# Reshaping a minibinder against a Streptomyces SUKH-4 family immunity protein

The binder covered a largely hydrophobic surface of a Streptomyces SUKH-4 family immunity protein, running from helices near the target's N terminus across several strands and their loops. All structures and binding outcomes here were computed, and none came from experiment.

Target sequence: MGATPPEMPAFSMVLLEADRSSLEVPAESIGYAYWAAEELEPVVIGGTRFICFGHTGATGSILLNTVTGAVVESHDEFESTSLVNSSLEKFSACVKGVIEQFPFYSEDAEGSEWESAADDVVGLVRKVDPAAFIEGGYWHELTSDIMMGDYATEAVLGAE

Starting binder, 93 residues: SKYIKKVTKDGVIMSLEDLAEEFGLNLNLIKLTLYLFPDDNLEDKKEILKDFIVANIKLKFGDIELDPDIYIYIPDGRIMVRIPKDVYLLSHN

Predicted starting complex, target first:
């Protein structure tokens, strides 16, 4: 109602039509590797506009590049990013596919069962998004944790 | 092909909605981006919109070395975009 440029009402109508739920991020968690943020947060990193939509680990964030659509992670208070997936759709498909493989193994599982579970996730990620499986990257770190037996309990999977 | 609202000597003018549909842009992401970033003045919002359009067209159609002359126009409370004619024709290949 205050004095604004004549064109701002048009942007206001566009903004009123924005639907935060239309950014379809995975609602379910992968233990400590991913869980959805309660609210979307705008973040600028190196001049690029991102939307933080999730968390990873103790201090990491999962973000959407608003220009390219790539999903990235940042662990250094938004000083840098590294690739997770080439698109939100592919990230969501990977997360869903991982969760569909729960439970990866029982508490009594042996290393061969851990390796098999990790290999299944590697195959999934490579099939969905060949660009995403990078040595030292997000999915490589997750599958390494699976291979070491770190996903043996329901508390780690976020199912309580 | 979609209805073209106005072809001029300086480019093609169409609504933001029609542009998004013709170029396969994510209209909801555009709207959410405009909503979430606190750049409150009109020119900043126009710049965000222009940057989004340029980047997404370049990503979709590849090796575009153009600095396209994109203009944001709001004649009737609708967001209209003018893009160069050669850029418009990319959506019709």
């Amino acid at each position: 109602m205050g004095a604004t440029p004549p064109e701002m009402p048009a942007f206001s109508m566009v903004l009123l039509e924005a639907d935060r739920s239309s950014l379809e991020v995975p609602a379910e968690s992968i233990g400590y590797a991913y869980w959805a943020a309660e609210e979307l947060e705008p973040v600028v990193i190196g001049g690029t506009r991102f939307i933080c939509f999730g968390h990873t680990g103790a201090t990491g964030s999962i973000l959407l590049n608003t220009v390219t659509g790539a999903v990235v992670e940042s662990h250094d208070e938004f000083e840098s990013t590294s690739l997770v997936n080439s698109s939100l759709e592919k990230f969501s498909a990977c997360v869903k596919g991982v969760i569909e493989q729960f439970p990866f193994y029982s508490e009594d599982a042996e290393g061969s069962e851990w390796e098999s579970a990790a290999d299944d996730v590697v195959g999934l990620v490579r099939k969905v998004d060949p660009a995403a499986f990078i040595e030292g990257g997000y999915w490589h770190e997750l599958t390494s944790d699976i291979m070491m037996g770190d996903y043996a309990t329901e508390a780690v999977l976020g199912a309580e | 092909s979609k209805y073209i609202k106005k072809v001029t000597k300086d480019g093609v003018i169409m609504s933001l909605e029609d542009l998004a549909e013709e170029f396969g842009l994510n209209l909801n992401l555009i709207k959410l981006t405009l909503y979430l970033f606190p750049d409150d003045n009109l020119e900043d919002k126009k710049e965000i919109l222009k940057d989004f359009i340029v980047a997404n067209i370049k990503l979709k159609f590849g090796d575009i070395e153009l600095d396209p002359d994109i203009y944001i126009y709001i004649p009737d409370g609708r967001i209209m975009v003018r893009i160069p004619k050669d850029v418009y024709l990319l959506s019709h290949n």

At the outset, binder helix 2 lay over target L23, L40, I51 and L64. Helix 3 stretched from target F11 past R49 to the loop at T66 to T68. Each trial made replacements in the running best and was compared with it.

## Trial 1: N28E, T33S, L59I

N28E, T33S and L59I weakened the modelled interaction and were dropped. In helix 2, binder position 28 lost a glancing contact with target S22. Binder S33 and I59 still met target T66 and T68, respectively, so the contacts offered little explanation.

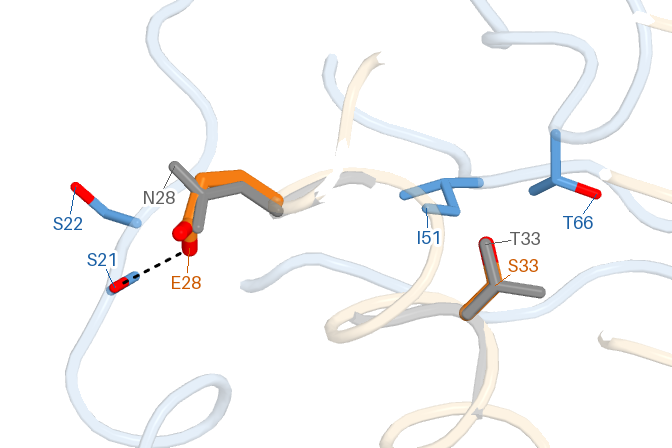
T33S and N28E near target S22 and T66, with old side chains gray, new ones orange and target residues blue. These views use one predicted model apiece and draw its polar contacts as dashes; a bond that most other predictions lack is treated as absent in the text.

## Trial 2: Y35I, L36A

With Y35I and L36A, the modelled interaction became far weaker, and the pair was discarded. In helix 2, Y35 had rested on target L15, and L36 on target L40 and I51. The variant could not be placed reliably, perhaps because the smaller side chains left those hydrophobic residues uncovered.

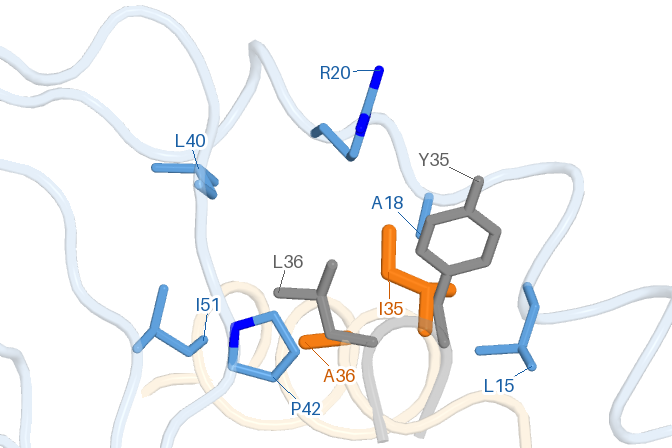
Y35I and L36A beside target L15, L40 and I51.

## Trial 3: L42E, F52M

L42E and F52M strengthened the modelled interaction and were carried forward. Early in helix 3, leucine had lain against target E7, M8 and F11, whereas glutamate hydrogen-bonded to target S12. A polar group may suit this spot, although M52, which kept the contact with target T66, could also have contributed.

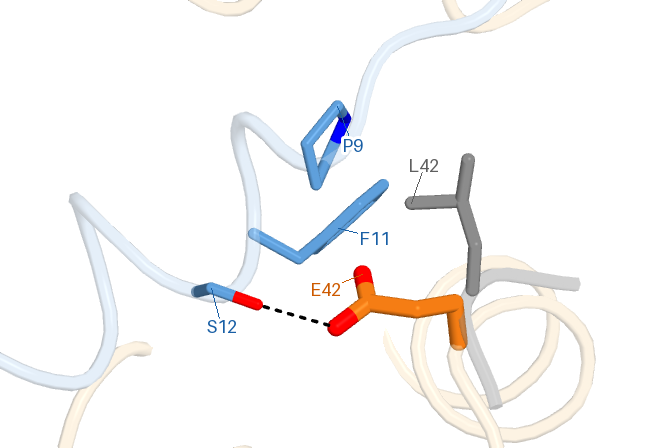
L42E near target P9, F11 and S12, with the old binder laid onto the new pose.

## Trial 4: Y73F, I74M

Y73F and I74M left the modelled interaction essentially unchanged and were not kept. Binder F73, in strand 3, just brushed target M8. In the adjoining loop, M74 extended its reach from target M8 to F11 and V14, with no evident benefit.

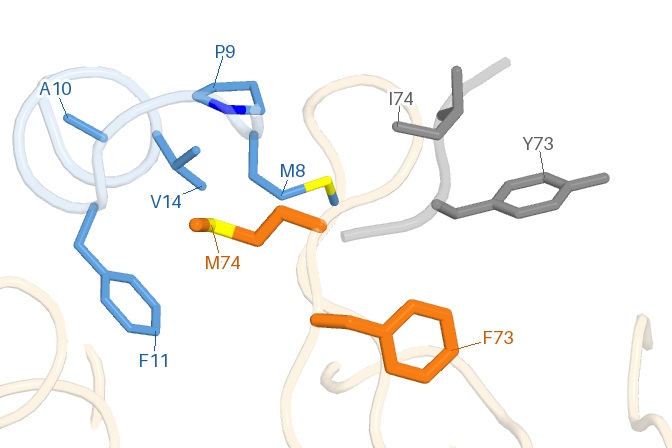
I74M and Y73F near target M8, F11 and V14, with the old binder laid onto the new pose.

## Trial 5: K31Y, K46E

The modelled interaction grew stronger with K31Y and K46E, and both were kept. In helix 2, K31 had touched target V14 and A18 and formed a salt bridge with target E17, while tyrosine only grazed target L15. In helix 3, E46 stayed against target F11. Elsewhere, binder N28 gained a hydrogen bond to target S21, and binder L36 and E42 reached target L40 and P9, respectively, suggesting a better overall fit.

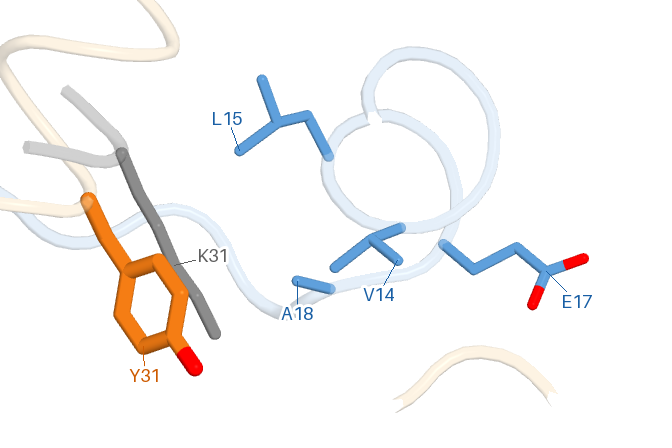
K31Y among target V14, L15, E17 and A18.

## Trial 6: I4P, L29Y, L32I

I4P, L29Y and L32I made the modelled interaction much weaker and were set aside. Binder I4 had no regular partner, but in helix 2, L29 had covered target L64 and T66, and L32 had nestled against target L23, L40 and I51. Without a trustworthy placement, the cause was unclear.

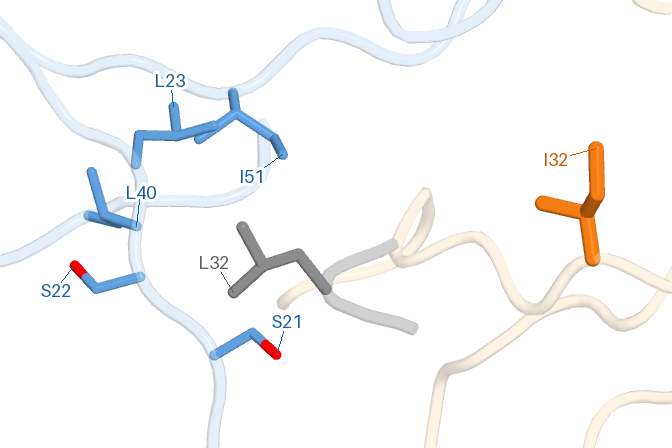
L32I near target L23, L40 and I51, with the variant laid onto the earlier pose.

## Trial 7: I4P, L29Y, F61Y

I4P, L29Y and F61Y gave a stronger modelled interaction and a new running best. Binder Y29 kept target L64 and exchanged T66 for L23 and G69, its broad ring plausibly covering more nonpolar surface. Binder P4 and Y61 made no lasting target contact. The contrast with trial 6 cast suspicion on L32I, though F61Y also differed.

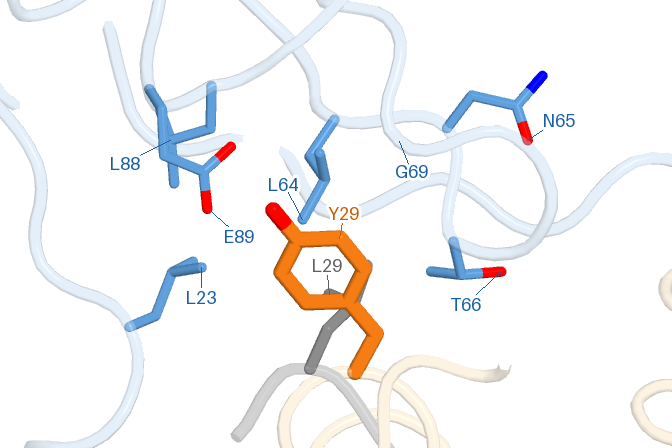
L29Y beside target L23, L64, T66 and G69.

## Trial 8: L32I, L89K

The modelled interaction weakened sharply with L32I and L89K, which were dropped. No dependable binding arrangement emerged. Binder L89, in helix 4, had been clear of the target, so the likelier cause was disturbing binder L32 against target L23, L40 and I51. Isoleucine branches nearer the backbone than leucine and may have fitted poorly in this design.

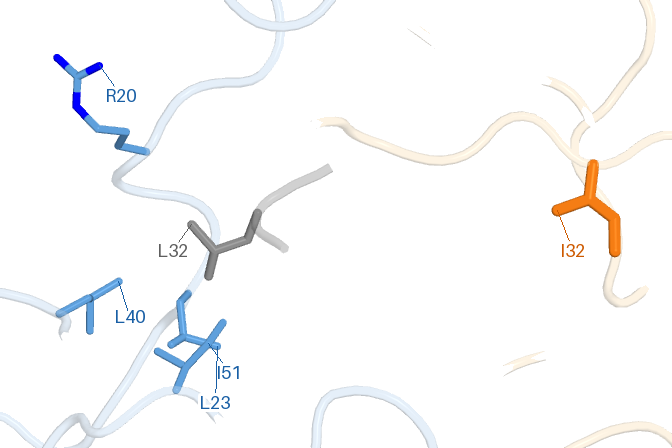
L32I near target L23, L40 and I51, with the variant laid onto the earlier pose.

## Trial 9: L32W, D40E

L32W and D40E made no appreciable difference to the modelled interaction and were not retained. Tryptophan kept target L23 and L40, exchanged I51 for R20, and hydrogen-bonded to the backbone of target S21. The site evidently had room for a large ring. Binder E40, in a loop, stayed off the target.

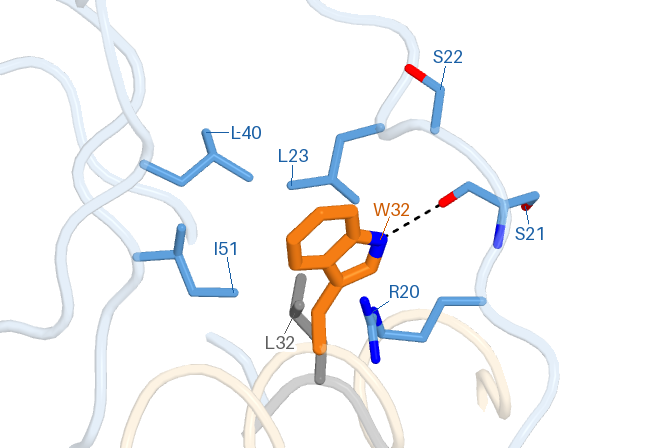
L32W among target R20, S21, L23, L40 and I51.

## Trial 10: L32I, V87T, H92Q

L32I, V87T and H92Q produced a far weaker modelled interaction and were discarded. The binder's position became uncertain. V87 and H92, in helix 4, had no persistent target contacts, which again pointed toward binder position 32.

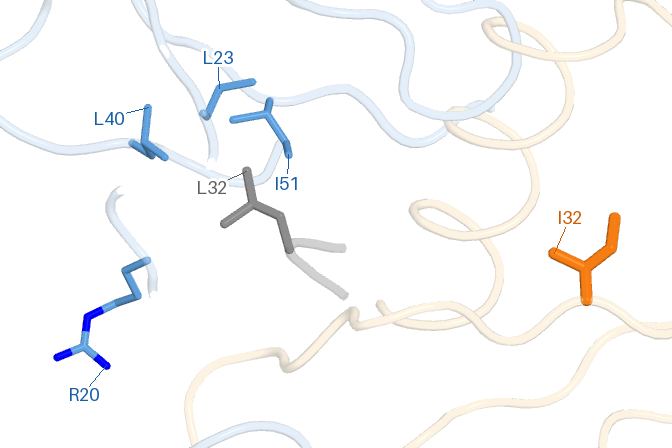
L32I beside target R20, L23, L40 and I51, with the variant laid onto the earlier pose.

## Trial 11: N28E, L32I, V87T

Under N28E, L32I and V87T, the modelled interaction was much weaker, and the running best stood. No reliable placement was found. Besides altering position 32, this variant removed the binder's N28 amide, which had been hydrogen-bonding to target S22.

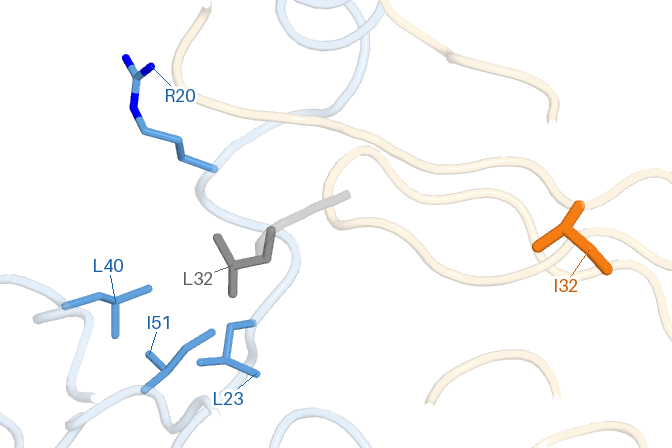
L32I against target L23, L40 and I51, with the variant laid onto the earlier pose.

## Trial 12: N28Q, L59N

The modelled interaction held level with N28Q and L59N, and neither was kept. Binder Q28 still offered an amide, bonding to the backbone of target S22. In helix 3, position 59 moved from target T68 to V67, apparently tolerating a polar side chain.

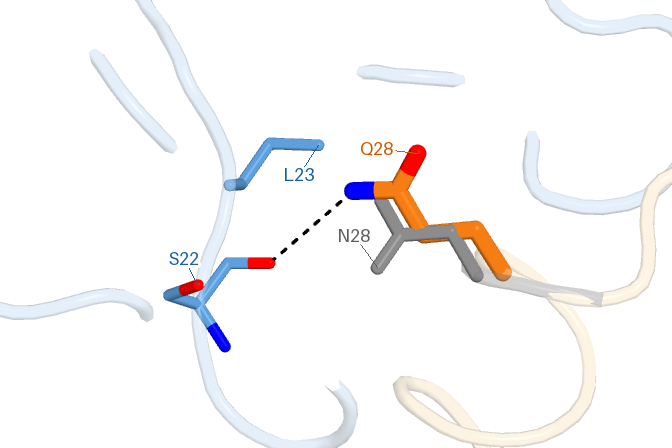
N28Q beside target S22 and L23.

## Trial 13: L32I, P38G, V87T

L32I, P38G and V87T greatly weakened the modelled interaction and were dropped. The binder shifted, and I32 touched target L23 and I51 but not L40. Binder E42 lost its packing and backbone hydrogen bond with target F11, and binder D51 lost its salt bridge to target R49. Neither G38, in the loop after helix 2, nor T87 engaged the target.

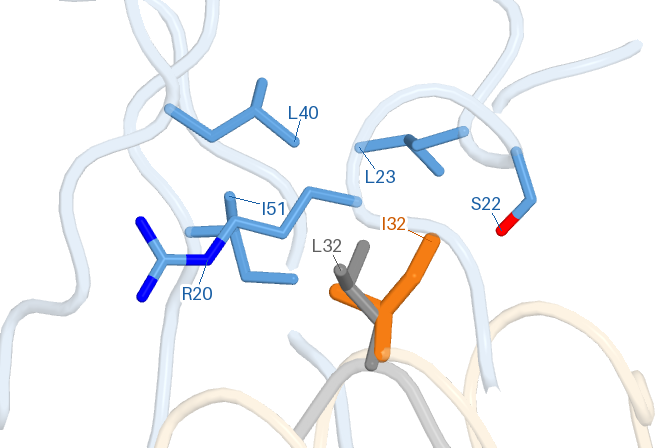
L32I among target S22, L23, L40 and I51.

## Trial 14: L32I, P38G, Y71K

With L32I, P38G and Y71K, the modelled interaction got stronger, and all three were carried forward. Binder I32 held target L23 and I51, trading L40 for S21 and S22. Binder G38 stayed clear, and position 71, in strand 3, gave up a faint contact with target M8. Binder E42 gained a contact with target P9 and a hydrogen bond to the backbone of target A10.

Isoleucine at 32 could therefore work in the right setting. Relative to trial 13, this design had Y71K and retained V87, and either difference may have let the binder seat better.

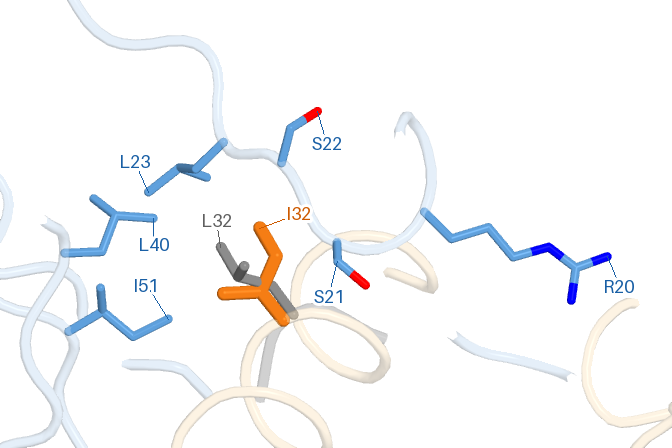
L32I beside target S21, S22, L23 and I51.

## Trial 15: Y29I, L36I, E42D

Y29I, L36I and E42D barely altered the modelled interaction and were not kept. Binder I29 held target L64, swapping L23 and G69 for T66, and I36 still met target P42 and I51. Binder D42 preserved the hydrogen bonds to the backbone of target A10 and F11, suggesting that either carboxylate could serve.

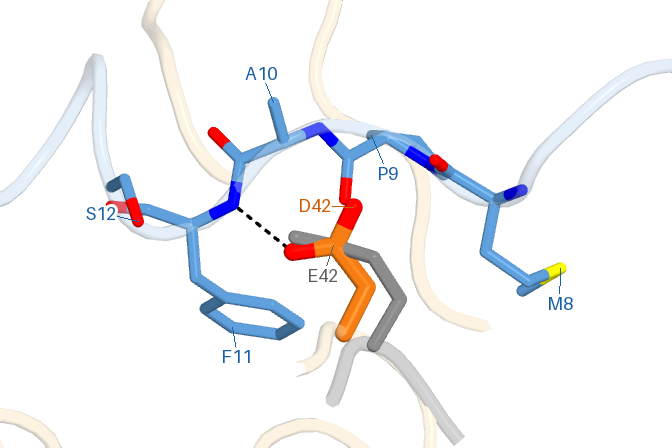
E42D near target P9, A10 and F11.

## Trial 16: V87T, H92Q

No real change in the modelled interaction followed V87T and H92Q, so the running best remained. Both helix 4 positions stayed away from the target. Their tolerance here suggested that the large loss in trial 10 involved I32 in its earlier surroundings.

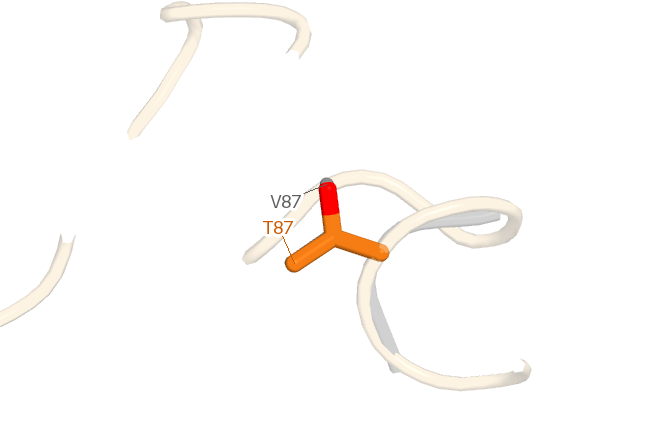
V87T, with no target residue close enough to be drawn.

## Trial 17: Y31D, L36M, L49F

Y31D, L36M and L49F weakened the modelled interaction and were discarded. Binder D31 added a contact with target L16 and a salt bridge to target R20. Binder M36 additionally reached target L40 and E41, and F49, in helix 3, spread from target F11 to L15. However, binder N28 lost its bond to the target S22 backbone, and binder Y29 left target G69. The new contacts may have come at the cost of the wider fit.

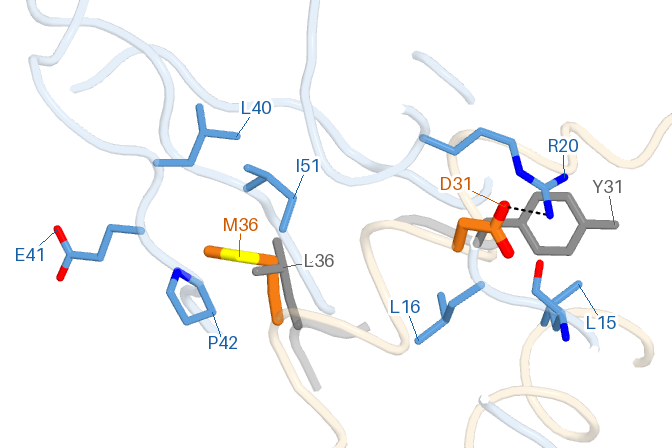
Y31D and L36M near target L15, R20, L40 and I51.

## Trial 18: L89K, H92Q

After L89K and H92Q the modelled interaction was about the same, and they were not adopted. Neither helix 4 residue engaged the target, before or after, which made L89K a less likely cause of the loss in trial 8.

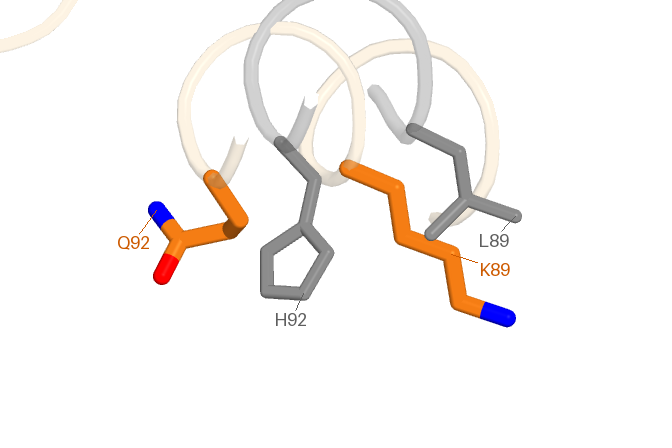
L89K and H92Q, with no target residue close enough to be drawn.

## The final design

The best design overall came from trial 14 and carried I4P, L29Y, K31Y, L32I, P38G, L42E, K46E, F52M, F61Y and Y71K. Its modelled interaction was far stronger than that of the starting binder, and its interface was predicted with confidence.

Final binder: SKYPKKVTKDGVIMSLEDLAEEFGLNLNYIYITLYLFGDDNEEDKEEILKDMIVANIKLKYGDIELDPDIKIYIPDGRIMVRIPKDVYLLSHN

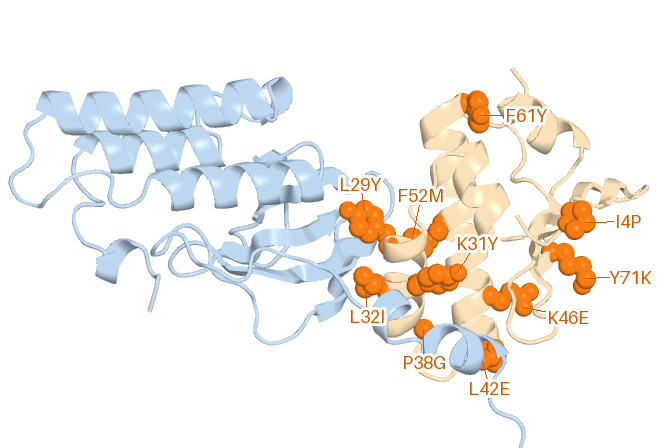
The final complex, with the target pale blue, the binder pale orange and side chains differing from the start as orange spheres.

## What this target wants from a binder

The predictions favored hydrophobic side chains along binder helix 2: tyrosine or isoleucine at 29 over target L64, leucine or isoleucine at 36 against target P42 and I51, and F37 by target V44 and R49. Position 32, facing target L23 and I51, accepted leucine or tryptophan, but isoleucine in only one setting.

The favored design also surrounded target F11 with binder L34, L49, I74 and I79. Its polar anchors were an amide at 28 for target S22, a carboxylate at 42 for the backbone of target A10 and F11, and binder D51 for target R49. Binder helix 4 made no steady contribution to the interface.

The predictions argued against shrinking binder positions 35 and 36 together, combining Y31D, L36M and L49F, or introducing L32I without regard to the rest of the binder. Since replacements always came in groups, these preferences were better supported for combinations than for single residues.